Q: The target is a VOC family protein from Vibrio, possibly a single domain of it, and the binder is a 65-residue minibinder.

Target sequence: MHQHEKLNYVEFGTPNIGATKAFFEHVFGWQFVDYGPDYAAFSGQGLDGGFYSAEQVSQTSNGAALLVFYSSDIHATLEKVAKFGGQIIPPLFF

Starting binder sequence: GVEFDEETKEVSFSEPVNEDNIKEVLEELEELFKKYKRIKIRGKPPYDDEPNGGEIKIKKDKDDQ

A model of the two together, with the target as the first chain:
């Protein structure tokens, strides 16, 4: 349930909604509701949100928010990222 | 292969990580995952063939930032 003056919803641009949906569906089990060919919404993932068609992807280098996921099985999660076409950036250790 | 610099704590990959080598890469990283408390792991979902896909972070510890 959305709450007054809380952060309830986030949106991100992507040049390829189909590929974006497939990645999050396969890696994290997300389910999407389409609102036309240029918007797909997700819910129940800690926040609600959506992806909209854009020429530029939303990413940290152009000032967009970083999506952060917790994993209790980092090996299994990273295997899925690689399997479904994601790029793994060299990890940093502290 | 995977290289780790003990002084800078930096990892480098000699090849892009993909479906074919991910298990070997994870085996090489296993001791580092056990040794260090905080790990920043980032990935890029695929968005066509462009290298500038959106970045995500995956954290191992619920209390980590």
């Amino acid at each position: 349930m959305h709450q007054h003056e809380k952060l309830n919803y986030v949106e991100f641009g992507t040049p390829n909604i189909g590929a974006t949906k497939a990645f999050f569906e396969h890696v994290f089990g997300w389910q999407f509701v389409d609102y036309g060919p240029d918007y797909a919404a997700f819910s129940g993932q800690g926040l609600d949100g959506g992806f909209y068609s854009a020429e530029q992807v939303s990413q940290t280098s152009n000032g967009a928010a970083l999506l952060v996921f917790y994993s209790s099985d980092i090996h299994a999660t990273l295997e899925k990222v690689a399997k479904f076409g994601g790029q793994i950036i060299p990890p940093l250790f502290f | 292969g995977v290289e780790f610099d003990e002084e800078t704590k930096e990892v480098s990959f000699s090849e892009p990580v993909n479906e074919d080598n991910i298990k070997e890469v994870l085996e090489e990283l296993e001791e580092l995952f056990k040794k260090y408390k905080r790990i920043k792991i980032r990935g890029k979902p695929p968005y066509d063939d462009e290298p500038n896909g959106g970045e995500i972070k995956i954290k191992k510890d619920k209390d980590d930032q």

What is the site like?

A: It is largely hydrophobic. The binder's third strand pairs with the target's backbone between Gln87 and Phe94, and its fourth strand pairs with target Leu67, Phe69 and Ser71. Its helix lies against the target helix bearing His75 and Leu78, while a loop reaches target Phe23 and Phe24. All structures and binding outcomes here are computed, not measured.

Q: Take the best design so far as the reference for each candidate. Before I order L32I, does it hurt binding?

A: Yes, predicted binding suffers. Leu32, in the binder's helix, rests against target Phe93. Isoleucine is similarly hydrophobic but branches closer to the backbone, which may suit both the helix and that contact less well. The candidate has no reliable bound structure to check this against.

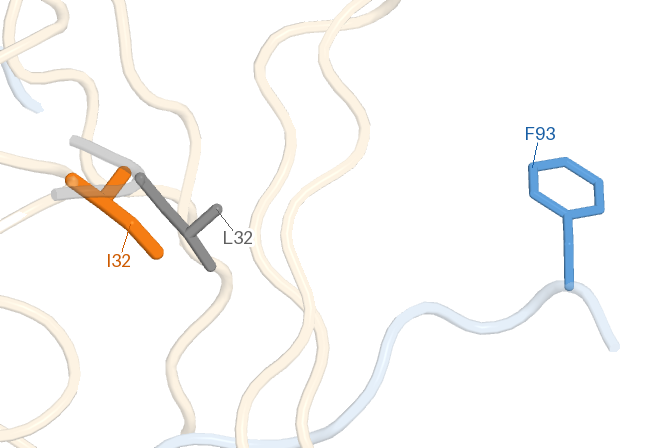
L32I beside target Phe93, with the old side chain gray, the new one orange and the target's residues blue. In every panel, a dashed line is a polar contact in that particular model; a bond that most other predictions lack is treated as absent in the text.

Q: How does Y36E/D61N compare with the reference in affinity?

A: It is predicted to fall short. In the binder's loops, Tyr36 lies against target Phe93 and Phe94, while Asp61 only grazes target Tyr70. Trading an aromatic ring for a charge beside phenylalanines is a plausible cost, but the new contacts are uncertain and neither substitution is tested alone.

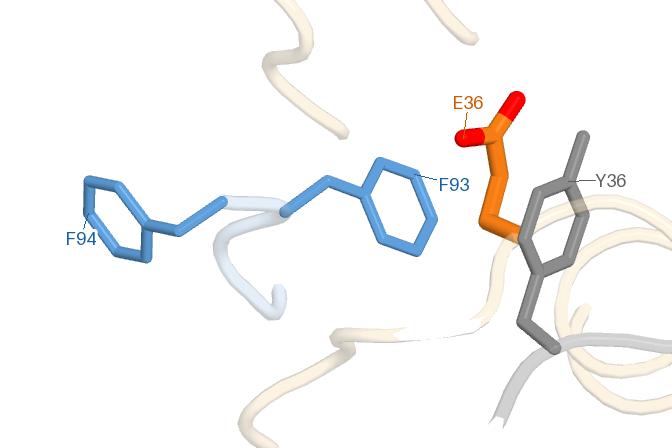
Y36E with target Phe93 and Phe94.

Q: Describe the change in predicted affinity from R38E/G53A.

A: Predicted affinity falls. Binder loop residue Arg38 leans on target Phe94 and shares a backbone hydrogen bond with it, while Gly53, in another loop, brushes target Val57 and Gln59. The charge reversal or the loss of glycine's flexibility could matter, but the candidate cannot be placed reliably and their effects cannot be separated.

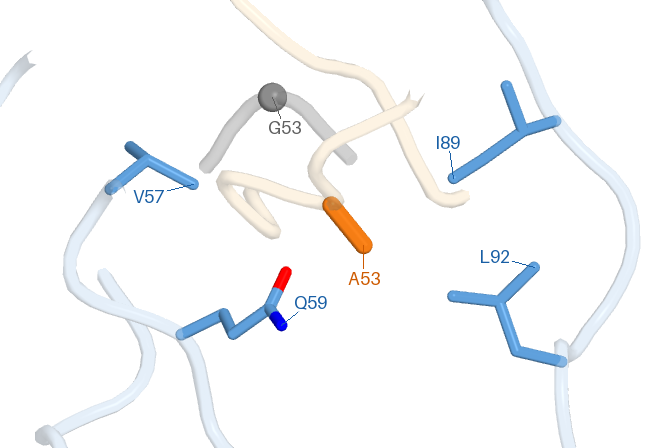
G53A with target Val57, Gln59, Ile89 and Leu92.

Q: Imagine a binder that differs from the reference only by I39M. How would its affinity compare?

A: Its expected affinity is lower. Ile39, in the binder's third strand, contacts target Phe93. Where methionine would sit is unclear, though a flexible, unbranched side chain may support the strand less well than isoleucine does.

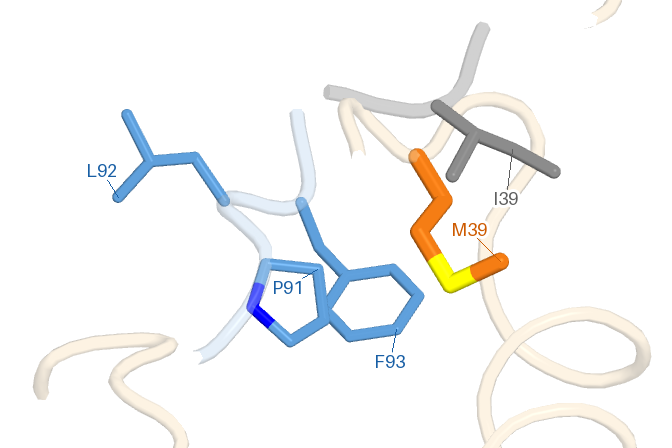
I39M with target Pro91, Leu92 and Phe93.

Q: Before E30I/E55F goes on the order sheet, does it weaken binding?

A: Yes, in the predictions it does, so the starting design remains the reference. Glu30 in the binder's helix hydrogen-bonds to target His75, and loop residue Glu55 hydrogen-bonds to target Thr60 while touching Leu66. No dependable arrangement emerges for the candidate. Neither new side chain can make those bonds, so either loss might contribute.

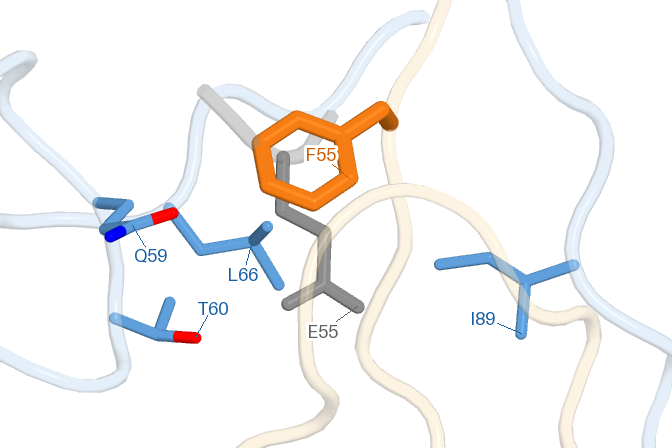
E55F laid onto the earlier design's pose, with target Gln59, Thr60, Leu66 and Ile89.

Q: I would like to know how K57I compares with the reference.

A: It is predicted to outperform it by a wide margin and becomes the new reference. Like the lysine, Ile57 in the binder's fourth strand sits against target Leu66 and Val68 and makes backbone hydrogen bonds with Leu67 and Phe69. Isoleucine probably fits these hydrophobic neighbours better, and it favors strand geometry. Elsewhere, binder Val17 gains a backbone bond to target Ile88, while binder Val11 loses contact with target Pro90, Pro91 and Phe93.

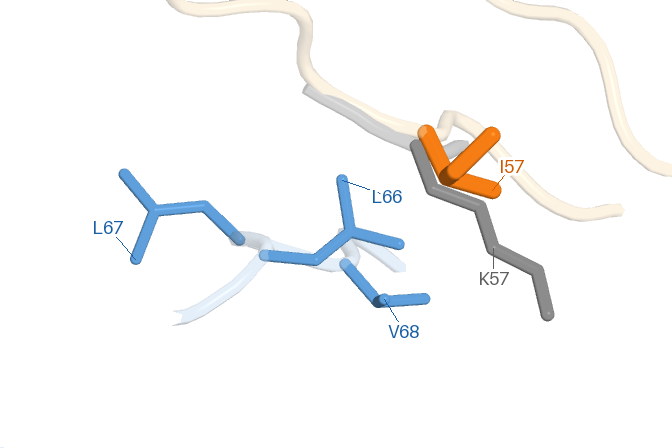
K57I with target Leu66, Leu67 and Val68.

Q: What happens to predicted affinity with I22M/R42E?

A: It falls sharply. Ile22 in the binder's helix meets target Leu78, Glu79 and Ala82. Arg42 in the third strand pairs with the backbone of target Ile89 and lies against Ile89 and Pro91. Altered helix packing or a shorter, acidic side chain on that nonpolar patch could be responsible, but the new geometry is unresolved.

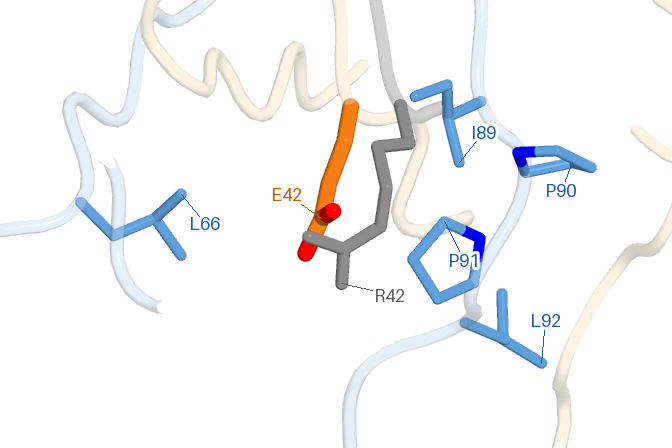
R42E with target Leu66, Ile89, Pro90, Pro91 and Leu92.

Q: Suppose the only change from the reference is N52P. How would affinity compare?

A: It is predicted to be much lower. Binder loop residue Asn52 only skims target Ile89 and Leu92, and the candidate has no trustworthy placement, so contacts do not explain the drop. Proline may force a backbone shape this loop cannot accommodate.

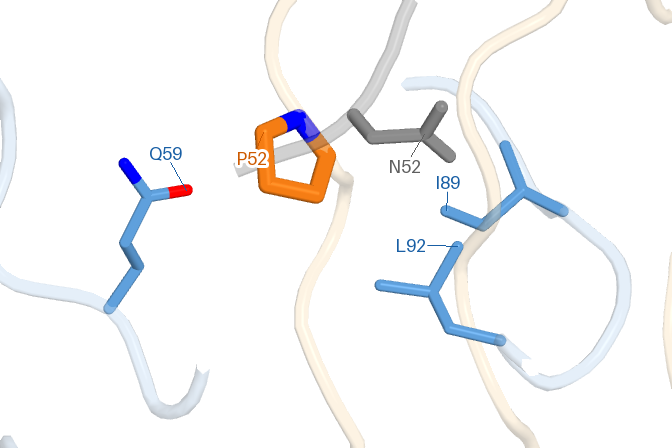
N52P laid onto the earlier design's pose, with target Gln59, Ile89 and Leu92.

Q: If I order P46A, should I expect binding to suffer?

A: Yes, predicted binding suffers badly. Pro46, in a binder loop, nestles against target Phe23 and Gly85. Alanine's position is uncertain, but it offers less surface to the aromatic ring and less restraint to the loop, either of which may matter.

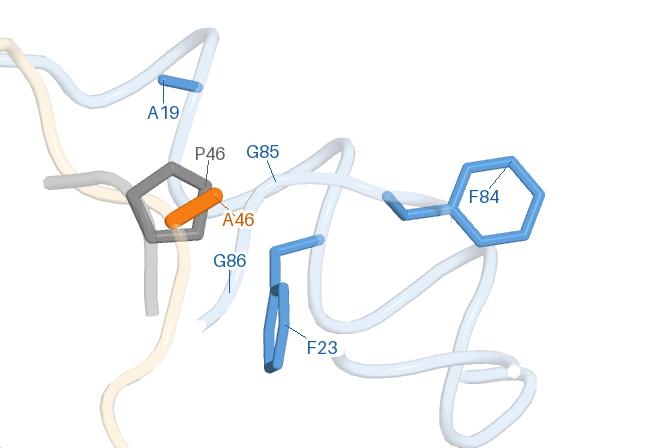
P46A with target Ala19, Phe23, Phe84, Gly85 and Gly86.

Q: How does K60E measure up against the reference?

A: Its computed affinity falls far short. Lys60, in the binder's fourth strand, contacts target Ile74. Lysine's long hydrocarbon stem may cover that residue better than glutamate can, although there is no credible model of this complex to confirm it.

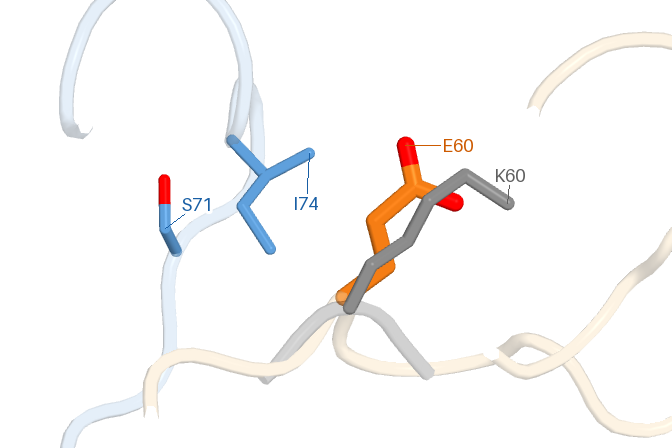
K60E with target Ser71 and Ile74.

Q: Describe the effect of P16I on predicted affinity.

A: Predicted affinity rises, and P16I joins K57I in the reference. Binder loop residue Pro16 hardly reaches target Ile88, whereas Ile16 settles against target Gln87 and Ile89. The larger nonpolar side chain plausibly covers this strand better. Binder Asp61 also trades its contact with target Tyr70 for a backbone bond to Ser71.

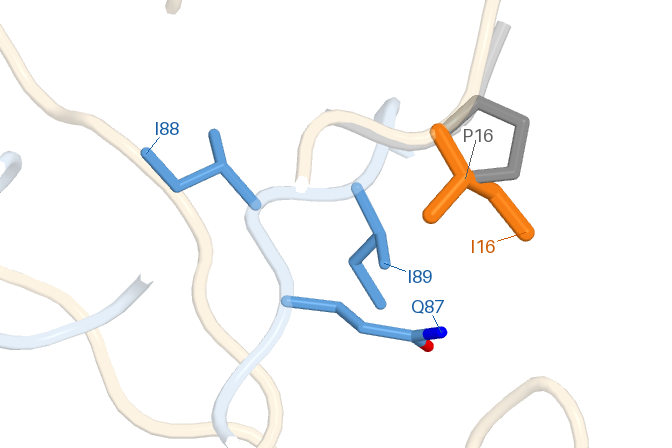
P16I with target Gln87, Ile88 and Ile89.

Q: Picture the reference with only K44S added. How would its affinity compare?

A: Its modelled affinity is far lower. Lys44, in the binder's third strand, makes a backbone hydrogen bond with target Gln87. Serine could in principle keep that bond, so the known contact does not explain the result, and the candidate's own binding mode is unclear.

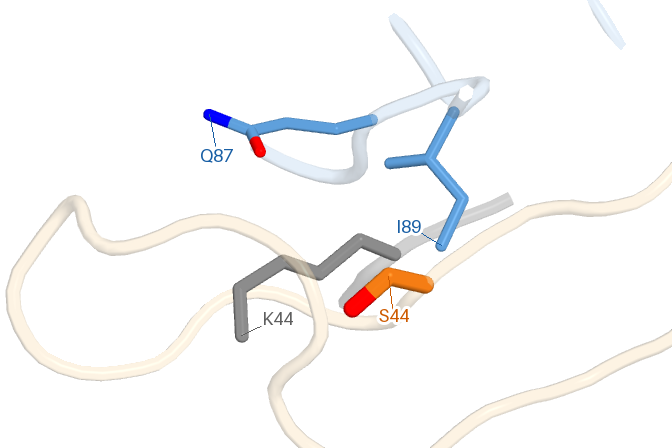
K44S with target Gln87 and Ile89.

Q: Before I order K44S/I57E, does that combination hurt binding?

A: Yes, it is predicted to hurt severely, leaving no convincing bound arrangement. Besides changing the binder residue paired with target Gln87, it puts a charge where binder Ile57 meets target Leu66 and Val68. That looks unfavorable, but K44S alone already causes a large drop, so the cost of I57E is unknown.

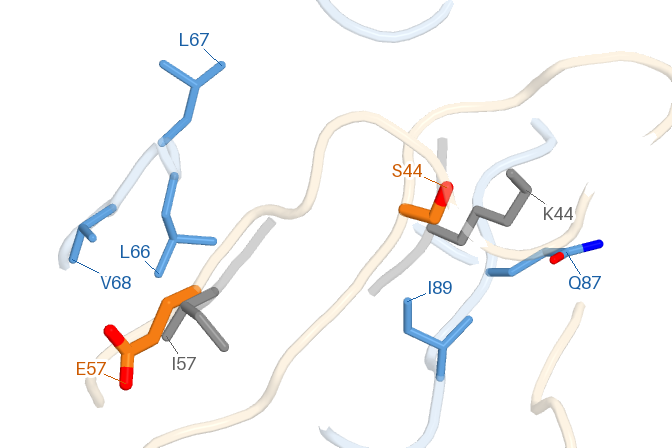
K44S/I57E with target Leu66, Leu67, Val68, Gln87 and Ile89.

Q: Where does F13Q/L29Y stand relative to the reference?

A: It falls far below it in predicted affinity. Phe13, in the binder's second strand, rests on target Ile88, while helix residue Leu29 is at the edge of contact with target Leu78. Glutamine may give up hydrophobic packing, and tyrosine may crowd the helix. With the new contacts undetermined, neither can be singled out.

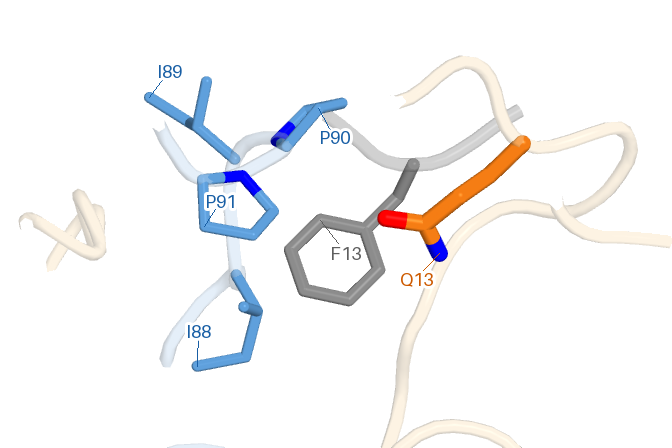
F13Q with target Ile88, Ile89, Pro90 and Pro91.

Q: How does predicted affinity change with G54D?

A: It falls steeply. Binder loop residue Gly54 lightly touches target Val57, Ser58 and Gln59. Asp54 presses against Ser58 and Gln59 and hydrogen-bonds to the target backbone at Gln59 and Thr60. Despite some gains elsewhere, binder Ile16 loses target Ile89, binder Tyr47 loses target Pro15, and binder Asp61 loses its bond to target Ser71. The new bonds may not repay those losses or the cost of partly burying a charge.

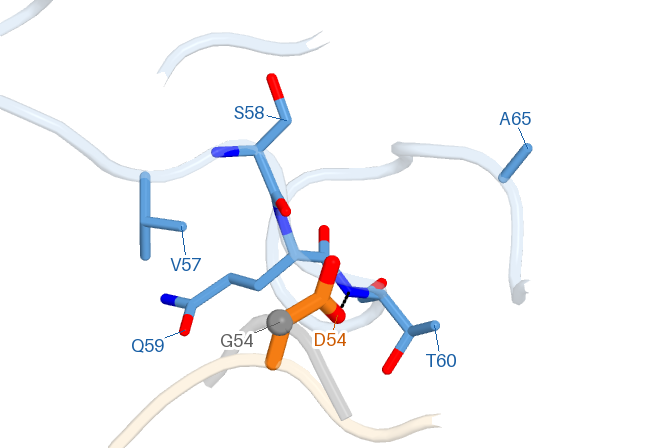
G54D with target Val57, Ser58, Gln59 and Thr60.

Q: Imagine P45F as the sole difference from the reference. How would affinity compare?

A: It is expected to be lower. Binder loop residue Pro45 sits against target Phe23 and Phe24. Phe45 keeps both and adds Thr20, but binder Tyr47 loses that same threonine and binder Ile16 loses target Ile89. The larger ring may displace its neighbour while sacrificing proline's hold on the loop shape.

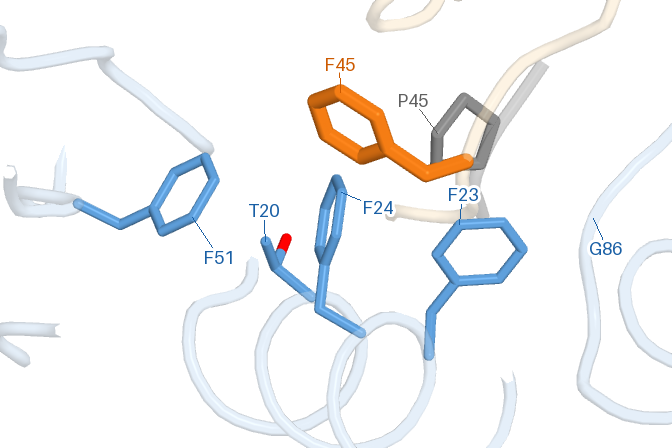
P45F with target Thr20, Phe23 and Phe24.

Q: Before I put R42K/G43V on the order sheet, does it hurt binding?

A: No, it is predicted to help, and both substitutions are carried forward. In the binder's third strand, Lys42 keeps arginine's backbone bond and packing with target Ile89, though not its contact with Pro91. Gly43 scarcely meets target Gln87 and Ile88, whereas Val43 reaches target Val81. Valine may fill hydrophobic space and steady the strand, but the gain belongs to the pair. Elsewhere, binder Lys9 and Glu10 gain contacts with target Phe94 and Phe93 respectively, while binder Ile16 loses target Gln87 and Ile89.

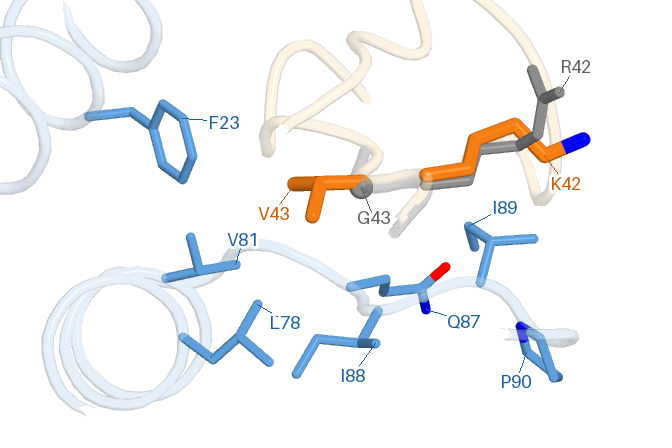
R42K/G43V with target Val81, Gln87, Ile88 and Ile89.

Q: Which design is best overall?

A: The one carrying P16I/R42K/G43V/K57I. It is predicted to bind far better than the starting design, and its interface is modelled with confidence.

Its sequence: GVEFDEETKEVSFSEIVNEDNIKEVLEELEELFKKYKRIKIKVKPPYDDEPNGGEIIIKKDKDDQ

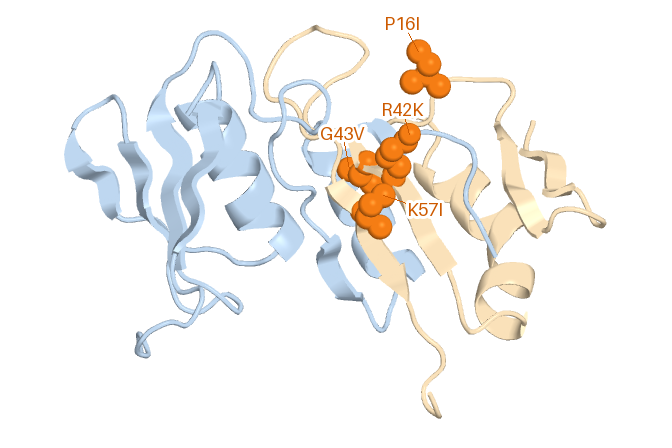
The whole final complex, with the target pale blue, the binder pale orange and the side chains that differ from the start as orange spheres.

Q: What does this target want from a binder?

A: The predictions favor backbone pairing backed by hydrophobic side chains. Binder Lys40, Lys42 and Lys44 pair with target Phe93, Ile89 and Gln87, and binder Lys9 and Val11 pair with target Phe94 and Leu92. Binder Ile57 and Lys59 pair along target Leu67 to Ser71. The clearest preference is for a branched, nonpolar residue at binder position 57, beside target Leu66 and Val68. Valine at 43 is favored together with lysine at 42. So is isoleucine at 16, although its direct contacts do not persist in the best design.

Around those strands, the favored binder keeps Phe13 on target Ile88, Ile22 and Leu26 on target Leu78, and Leu32, Phe33, Tyr36 and Ile39 around target Phe94. Its Glu30 supplies a hydrogen bond to target His75, and its Pro45 and Pro46 present compact, rigid rings to target Phe23.

The predictions argue against replacing those prolines, shortening binder Lys44 to serine, or introducing proline at 52, aspartate at 54 or glutamate at 60. Even conservative hydrophobic swaps at 32 and 39 are disfavored. Extra contacts at 45 or 54 come with weaker predicted binding, so the predictions seem to favor added packing only where it suits the shape of the existing strands and loops.